A loop leucine, with an isoleucine just before it and a strand beginning just after, distinguished this largely hydrophobic site on an ASCH domain-containing protein from Clostridium septicum. The binder was a 123-residue nanobody. Every structure and outcome here reflects a computed view of the interface, and none was measured in a lab.

Target sequence: MVHIMKLNEREFENILFNNKILEVRLNDKKRRNIKPGDKIVFHKKNIILETIKVKVIRTYEFRTFNDVYSNFQSKLFGYPEKDKKQMLDLIYSIYTTKEEMYNGVKVIKFYII

Starting nanobody: QVQLQESGGGLVQAGGSLRLSCTTSGLTDDDFLMSWFRQAPGEEREFVGAIILIVDSTDYADSVKGRFTISRDNAKNTFYLQMNSLKTEDTAVYYCAAVRMPTKKRRRPTFYWGQGTQVTVSS

Modelled complex:
């Protein structure tokens, strides 16, 4: 299966230039359908021409973002300069704790094909 | 070898319609997206719209949303730009472009351009 997902500019550039191999999202209905072996087409938000295709190696499910950043180094998300608190501050600027509690969290491990 | 050729340009009155064609070879849906750009005299090339082939997903510049539509005919290896409700500011040379997505070894997209076709919208 091939999925399409948007990334902000920094996250997209992290895949290309900062060795990002993990993406974290709420584990909503759309994300629950992503399986190992699937492909993801990422593009920059509002810039369809900036597009990259990746293959899913593995997925992980967690209850909280805190659990995610306890189990994976920030460099794997493309942020070698950030510690856990900084990563949590970043992700909670995007998602609420209510959304986190309702959906849980999914981590997608991938590589550029 | 990637090859692109535009056709279907011409003179049309404002409010009219025109369909451009881009005949292609050397593309795969897995590795490419297709796009249209335009360039008025003395201006830089401007994005018009694109289609990500593997997921059949389209997007357009705000200036043309609702008026222009990208489609394809796989049997003819041809992409189309249907332009409706044309305005004088749509006057430009229109280019189709194939964009090869980045790979593990090549971390930048590669653009392949056609030669262009002139569209002139008269008042």

Numbering runs sequentially along each chain, without an antibody scheme. At the start, that leucine, target L49, lay against nanobody L33, F37 and F47. CDR2 covered target V2, I4, V41 and I48, CDR3 reached the helix bearing target L16 and F17, and D31 in CDR1 formed a salt bridge with target K53. Each trial introduced script-chosen mutations into the parent sequence, meaning the best nanobody so far.

Given L33I/S57L in trial 1, the model expected improved binding. In CDR1, I33 kept the leucine's contacts with target L49 and T51. In CDR2, serine had only grazed target I4, whereas L57 packed against it. Nanobody I52 also reached target T51, while D30 lost a backbone hydrogen bond to target K53. Added hydrophobic cover plausibly helped, though neither mutation was tested alone. Both were carried forward.

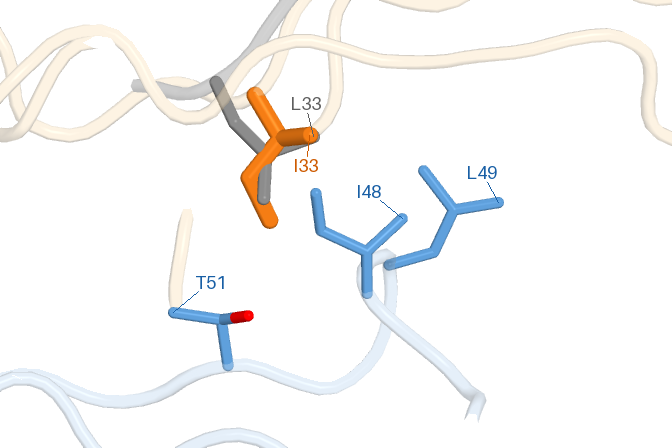
L33I beside target I48, L49 and T51, with the old side chain gray, the new one orange and target residues blue. Each close-up shows one of several predicted models, with close polar atoms joined by dashes; only those that persist from model to model count as bonds in the text.

In trial 2, predicted engagement of the target by the D31N/P102L variant persisted essentially unchanged. N31 reduced the salt bridge with target K53 to a hydrogen bond. In CDR3, proline had rested on target L16 and I52; leucine met target F12, L16 and E50 and formed a backbone hydrogen bond with target T51. Gains and losses may have cancelled, and the parent sequence stayed.

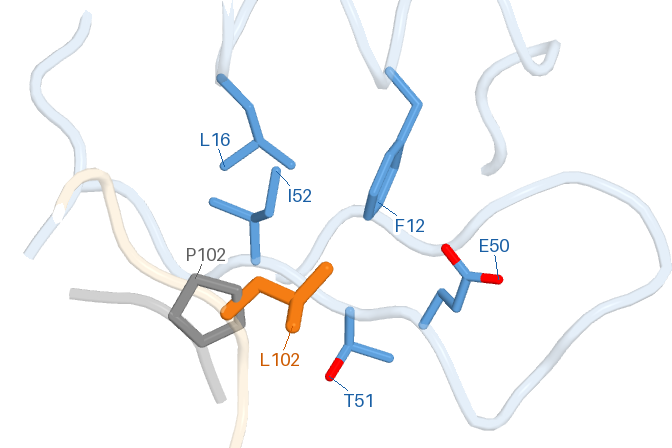
P102L among target F12, L16, E50, T51 and I52.

The D31Q/I33Q variant of trial 3, modelled with the target, was seemingly a far weaker binder. It could not be placed reliably, so its contacts were unknown. Removing both the charge facing target K53 and the hydrophobic side chain on target L49 and T51 probably left CDR1 with little grip.

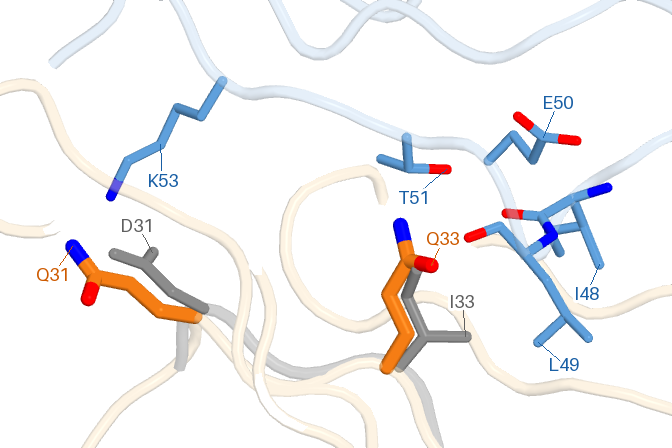
D31Q/I33Q laid onto the parent's pose, near target L49, T51 and K53.

Variant M101L/R107P, assessed in trial 4, showed a large loss in predicted affinity. In CDR3, L101 touched target T51 as methionine had. P107 lay on target L16 and F17 but gave up arginine's hydrogen bond to the target L16 backbone and its contact with target I112. Nanobody P102 also left target I52, and K104 lost its backbone bond to target I113, suggesting that this version of the loop had loosened.

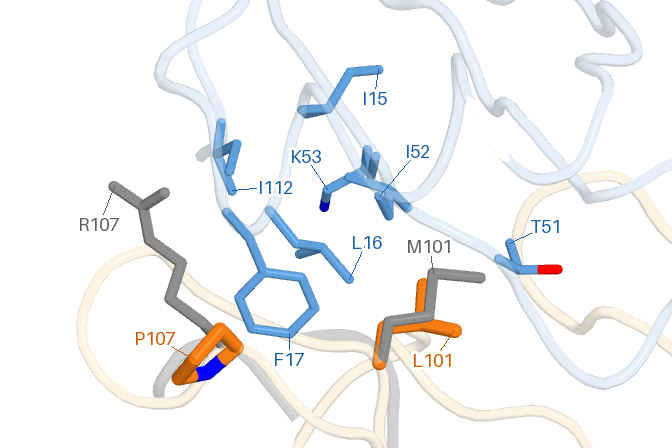
M101L/R107P with target L16, F17, T51 and I112.

Given I33V/L57Y in trial 5, the model expected roughly unaltered binding. The smaller V33 still reached target L49 and T51, and Y57 added target I48 to the existing contact with target I4. Both positions appeared to tolerate some change in size, but neither mutation was kept.

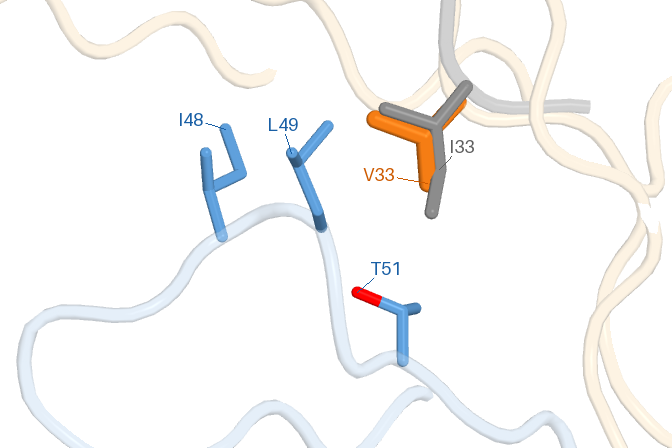
I33V next to target I48, L49 and T51.

In trial 6, computed engagement by the V99H/R107P variant waned sharply. H99 in CDR3 settled against target L49, which valine had only brushed. However, P107 found no stable partner in place of arginine's, and nanobody P102 lost target L16 and I52. CDR3 had apparently let go of the helix.

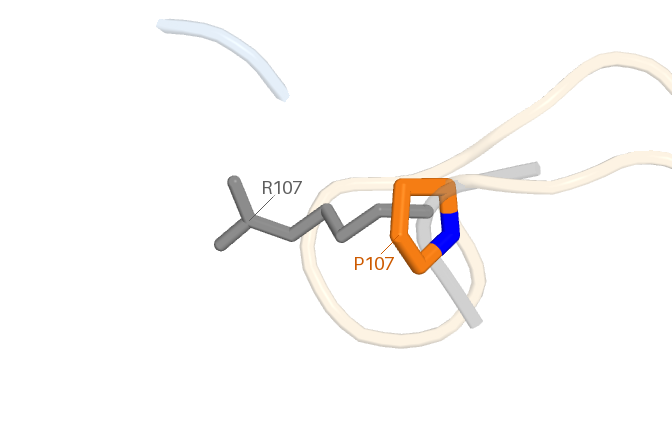
R107P with the old binder laid onto the new pose, and no target residue near enough to draw.

The P102L/R107P variant of trial 7 was seemingly a stronger binder in the modelled complex. L102 packed against target F12 and L16 and bonded backbone to backbone with target T51, while P107 sat on target F17. Unlike proline, leucine has a backbone NH to offer a neighbouring strand. That anchor may have made arginine's hydrogen bond dispensable, which would explain why R107P had fared badly while position 102 was still proline. Both mutations entered the parent sequence.

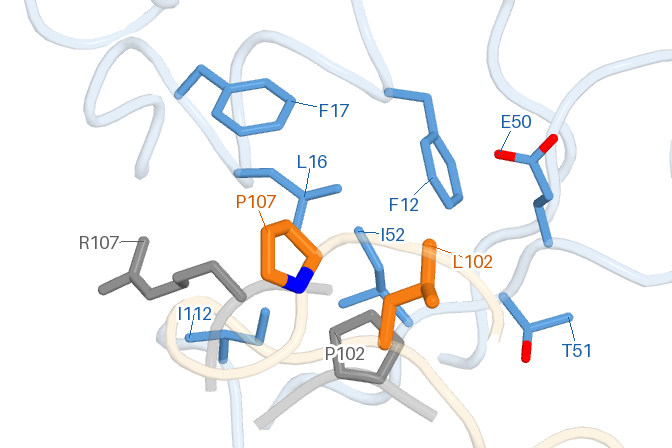
P102L/R107P with target F12, L16, F17 and T51.

Variant L102P/K104R, in trial 8, brought a loss in predicted affinity. Restoring proline exchanged the target T51 backbone bond and the packing on target F12 and L16 for contact with target I52. In CDR3, R104 lost lysine's hydrogen bond to target N19 and scarcely reached target I112. Either change could have been responsible.

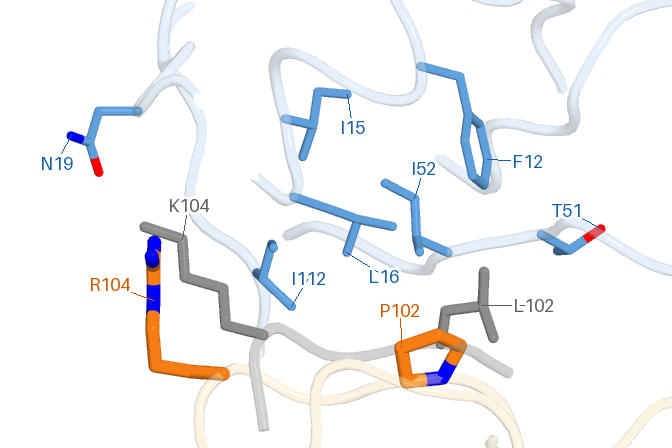
L102P/K104R with target F12, L16, N19, T51 and I112.

Given K104R/P107R in trial 9, the model expected diminished binding. R107 kept proline's contact with target F17, and R104 stayed on target I112 but again lacked the bond to target N19. The recurrence suggested that positive charge alone could not replace lysine, although losing proline's rigidity may also have mattered.

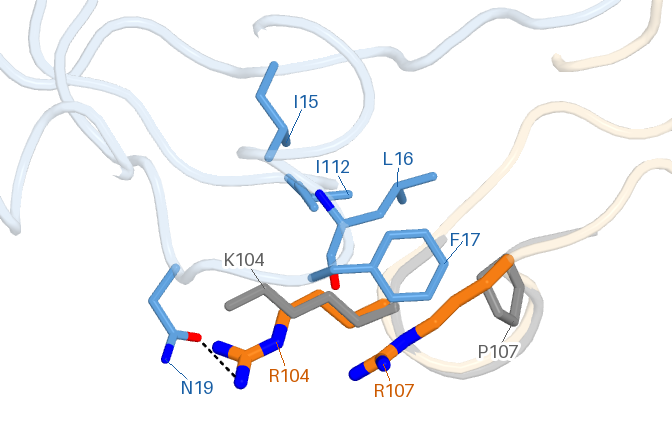
K104R/P107R near target F17, N19 and I112.

In trial 10, modelled engagement by the A50V/D59S variant remained about the same. Within CDR2, V50 closed the gap that alanine had left to target I48 and L49, while S59 largely gave up aspartate's contact with target I48. The exchange looked even, and neither mutation was retained.

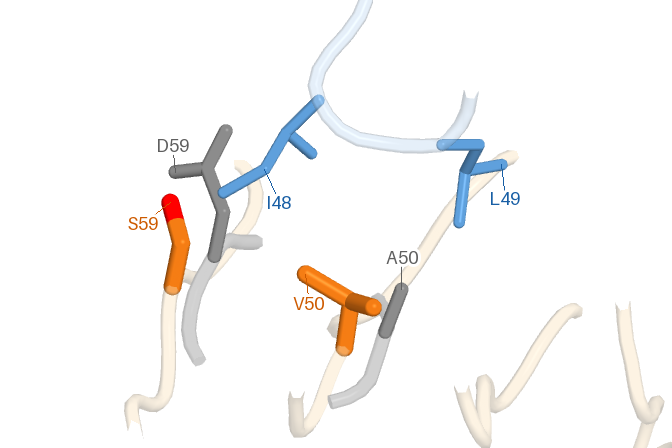
A50V/D59S beside target I48 and L49.

The V99H/M101L variant, modelled in trial 11, appeared to be a stronger binder. Where valine had hardly reached, H99 both packed against target L49 and hydrogen-bonded to its backbone. L101 kept target T51 but lost target V41, which nanobody V55 picked up. Histidine's flat, polar ring plausibly suited a hydrophobic loop with an accessible backbone, though its effect was not isolated. Both mutations were adopted; their poor earlier showings had come with proline at both 102 and 107.

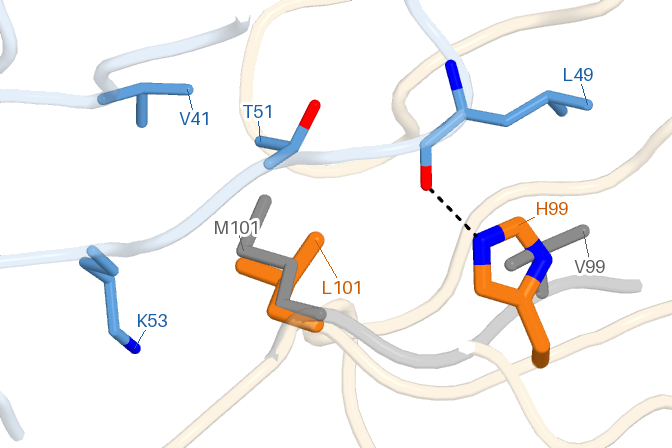
V99H/M101L with target V41, L49, T51 and K53.

Variant I33V/T103N, in trial 12, gave no real change in predicted affinity. V33 drew back from target L49, and CDR3 position 103 only skimmed target L16 and I112 with either side chain. Little seemed to depend on these differences, and the parent sequence stood.

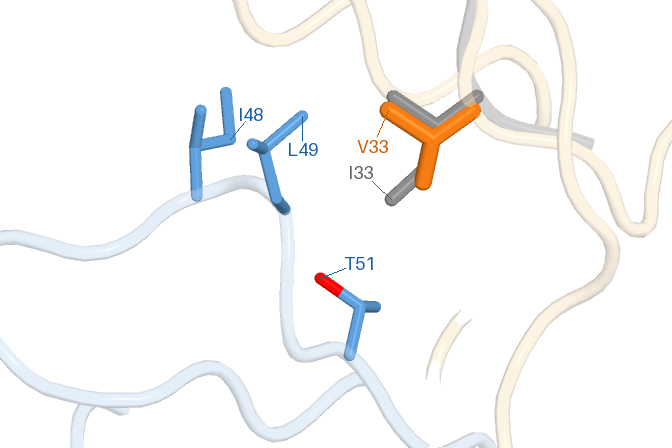
I33V alongside target I48, L49 and T51.

Given I52N/L101E in trial 13, the model expected greatly diminished binding. N52 gained a hydrogen bond to the target I48 backbone but lost target T51, while E101 added a hydrogen bond to target T51 and a salt bridge with target K53. Meanwhile, nanobody V55 and L57 came off target V2 and I4, respectively. The new polar bonds probably did not repay the lost packing and the cost of stripping water from these side chains.

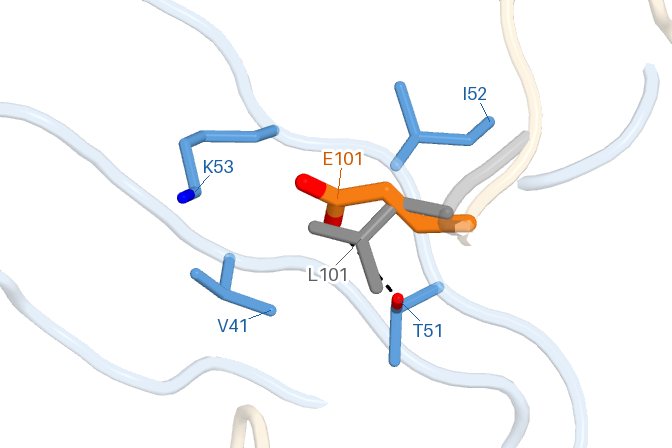
L101E among target V41, T51, I52 and K53.

In trial 14, predicted engagement by the D59W/H99I variant waned. For all its bulk, W59 simply lay on target I48 as aspartate had. I99 lost histidine's hydrogen bond and most of its contact with target L49. This was consistent with a useful role for histidine, although tryptophan may have carried its own penalty.

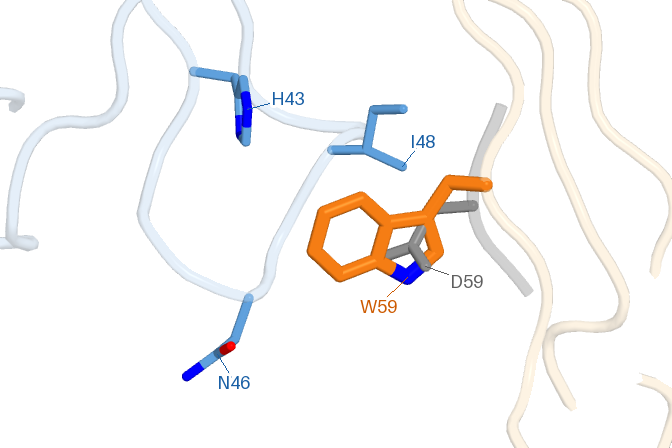
D59W near target H43, N46 and I48.

The H99W/K104Y variant of trial 15 was, as modelled, a much weaker binder. No trustworthy arrangement of the complex emerged. In the parent, H99 had bonded to the target L49 backbone and K104 to target N19, and larger aromatic side chains may have been unable to reproduce that geometry.

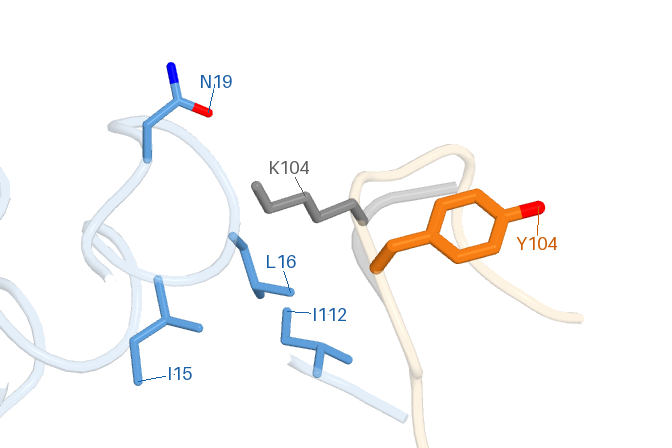
K104Y laid onto the parent's pose, by target I15, L16, N19 and I112.

Variant T58H/P107Q, in trial 16, showed a steep loss in computed affinity. CDR2 position 58 stayed at the fringe of target I48, while Q107 lost proline's seat on target F17 and found no lasting replacement. Proline's ring likely suited that aromatic surface better than a flexible amide, though the contacts alone did not explain so large a drop.

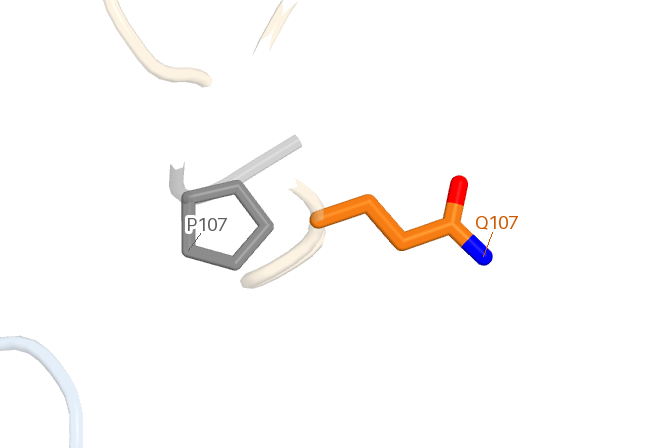
P107Q with the old binder laid onto the new pose, and no target residue within drawing range.

Given S35Y/V55M in trial 17, the model expected far poorer binding. The variant's position on the target was uncertain. S35 in CDR1 had lain just within reach of target L49, and V55 had fitted against target V2, I4 and V41. Both replacements were larger, so crowding was a possible cause.

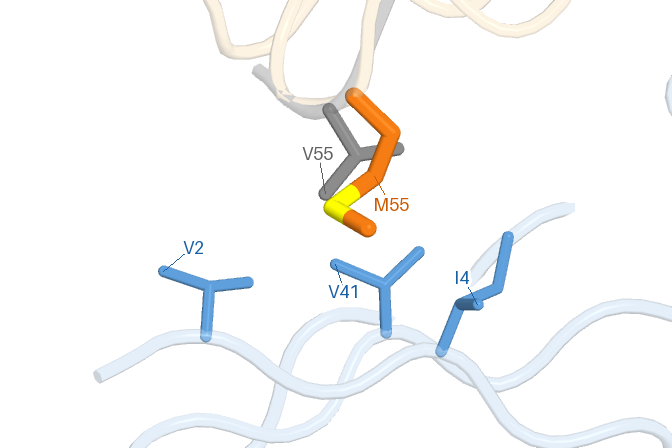
V55M with target V2, I4 and V41.

In trial 18, predicted engagement by the I33R/V55I variant fell off severely. There was no dependable structure to inspect. Arginine put a charge where isoleucine had covered target L49, a plausible mismatch, but the extra carbon at position 55, facing target V2, I4 and V41, could not be ruled out.

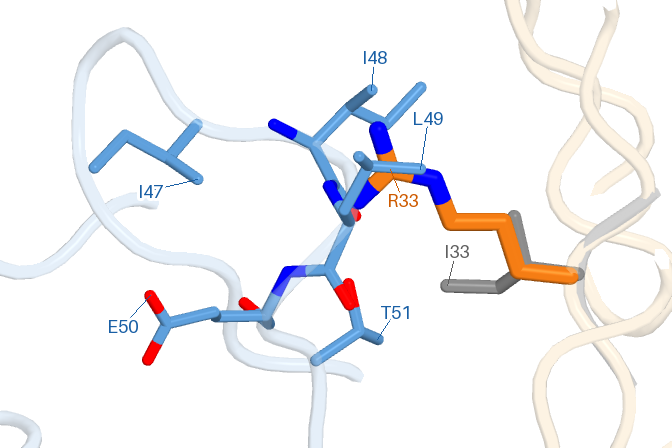
I33R laid onto the parent's pose, beside target I48, L49, E50 and T51.

The T58I/K104G variant, modelled in trial 19, was seemingly a far weaker binder. It too could not be placed with confidence. Glycine removed the side chain that had lain across target L16 and I112 and bonded to target N19, and may have made CDR3 more flexible. T58 had been marginal to target I48, and its share of the loss was unresolved.

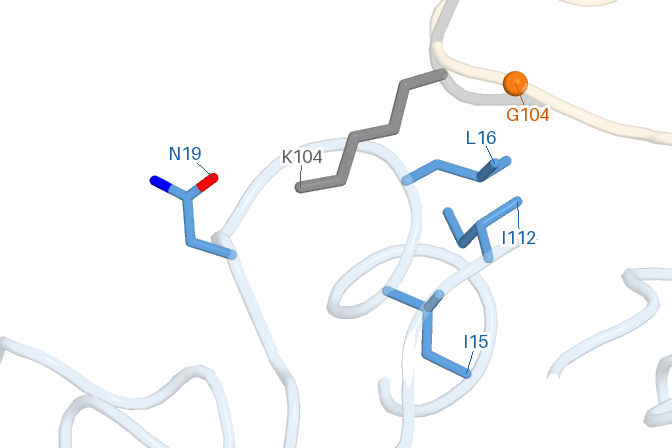
K104G near target I15, L16, N19 and I112.

The best design was that of trial 11, carrying L33I/S57L/V99H/M101L/P102L/R107P. It had a confidently modelled interface and was predicted to bind far better than the starting nanobody.

Final sequence: QVQLQESGGGLVQAGGSLRLSCTTSGLTDDDFIMSWFRQAPGEEREFVGAIILIVDLTDYADSVKGRFTISRDNAKNTFYLQMNSLKTEDTAVYYCAAHRLLTKKRPRPTFYWGQGTQVTVSS

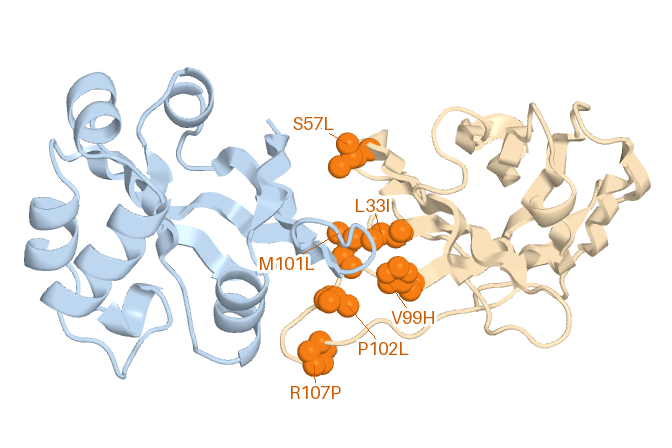
The whole final complex, with the target pale blue, the binder pale orange and side chains that differ from the start as orange spheres.

Overall, the predictions favored hydrophobic cover secured by hydrogen bonds to the target's backbone. In CDR3, that meant histidine at 99 against target L49, leucine at 101 on target T51, and leucine at 102, pairing with the target T51 backbone while covering target F12 and L16. Lysine at 104 offered a hydrocarbon stem to target L16 and I112 and an amine to target N19. Proline at 107 suited target F17, but was favored only alongside L102.

Elsewhere, the predictions preferred moderately sized hydrophobic side chains at nanobody positions 33, 52 and 55, with leucine or tyrosine at 57, over target V2, I4, V41, I48 and L49. The best design also kept D31 opposite target K53. Because mutations came in pairs, the warnings were less certain for any single position. Disfavored variants included those with polar or charged replacements at 33, 52 or 101, added bulk at 35 or 55, substitutes for H99 or K104, or proline at both 102 and 107.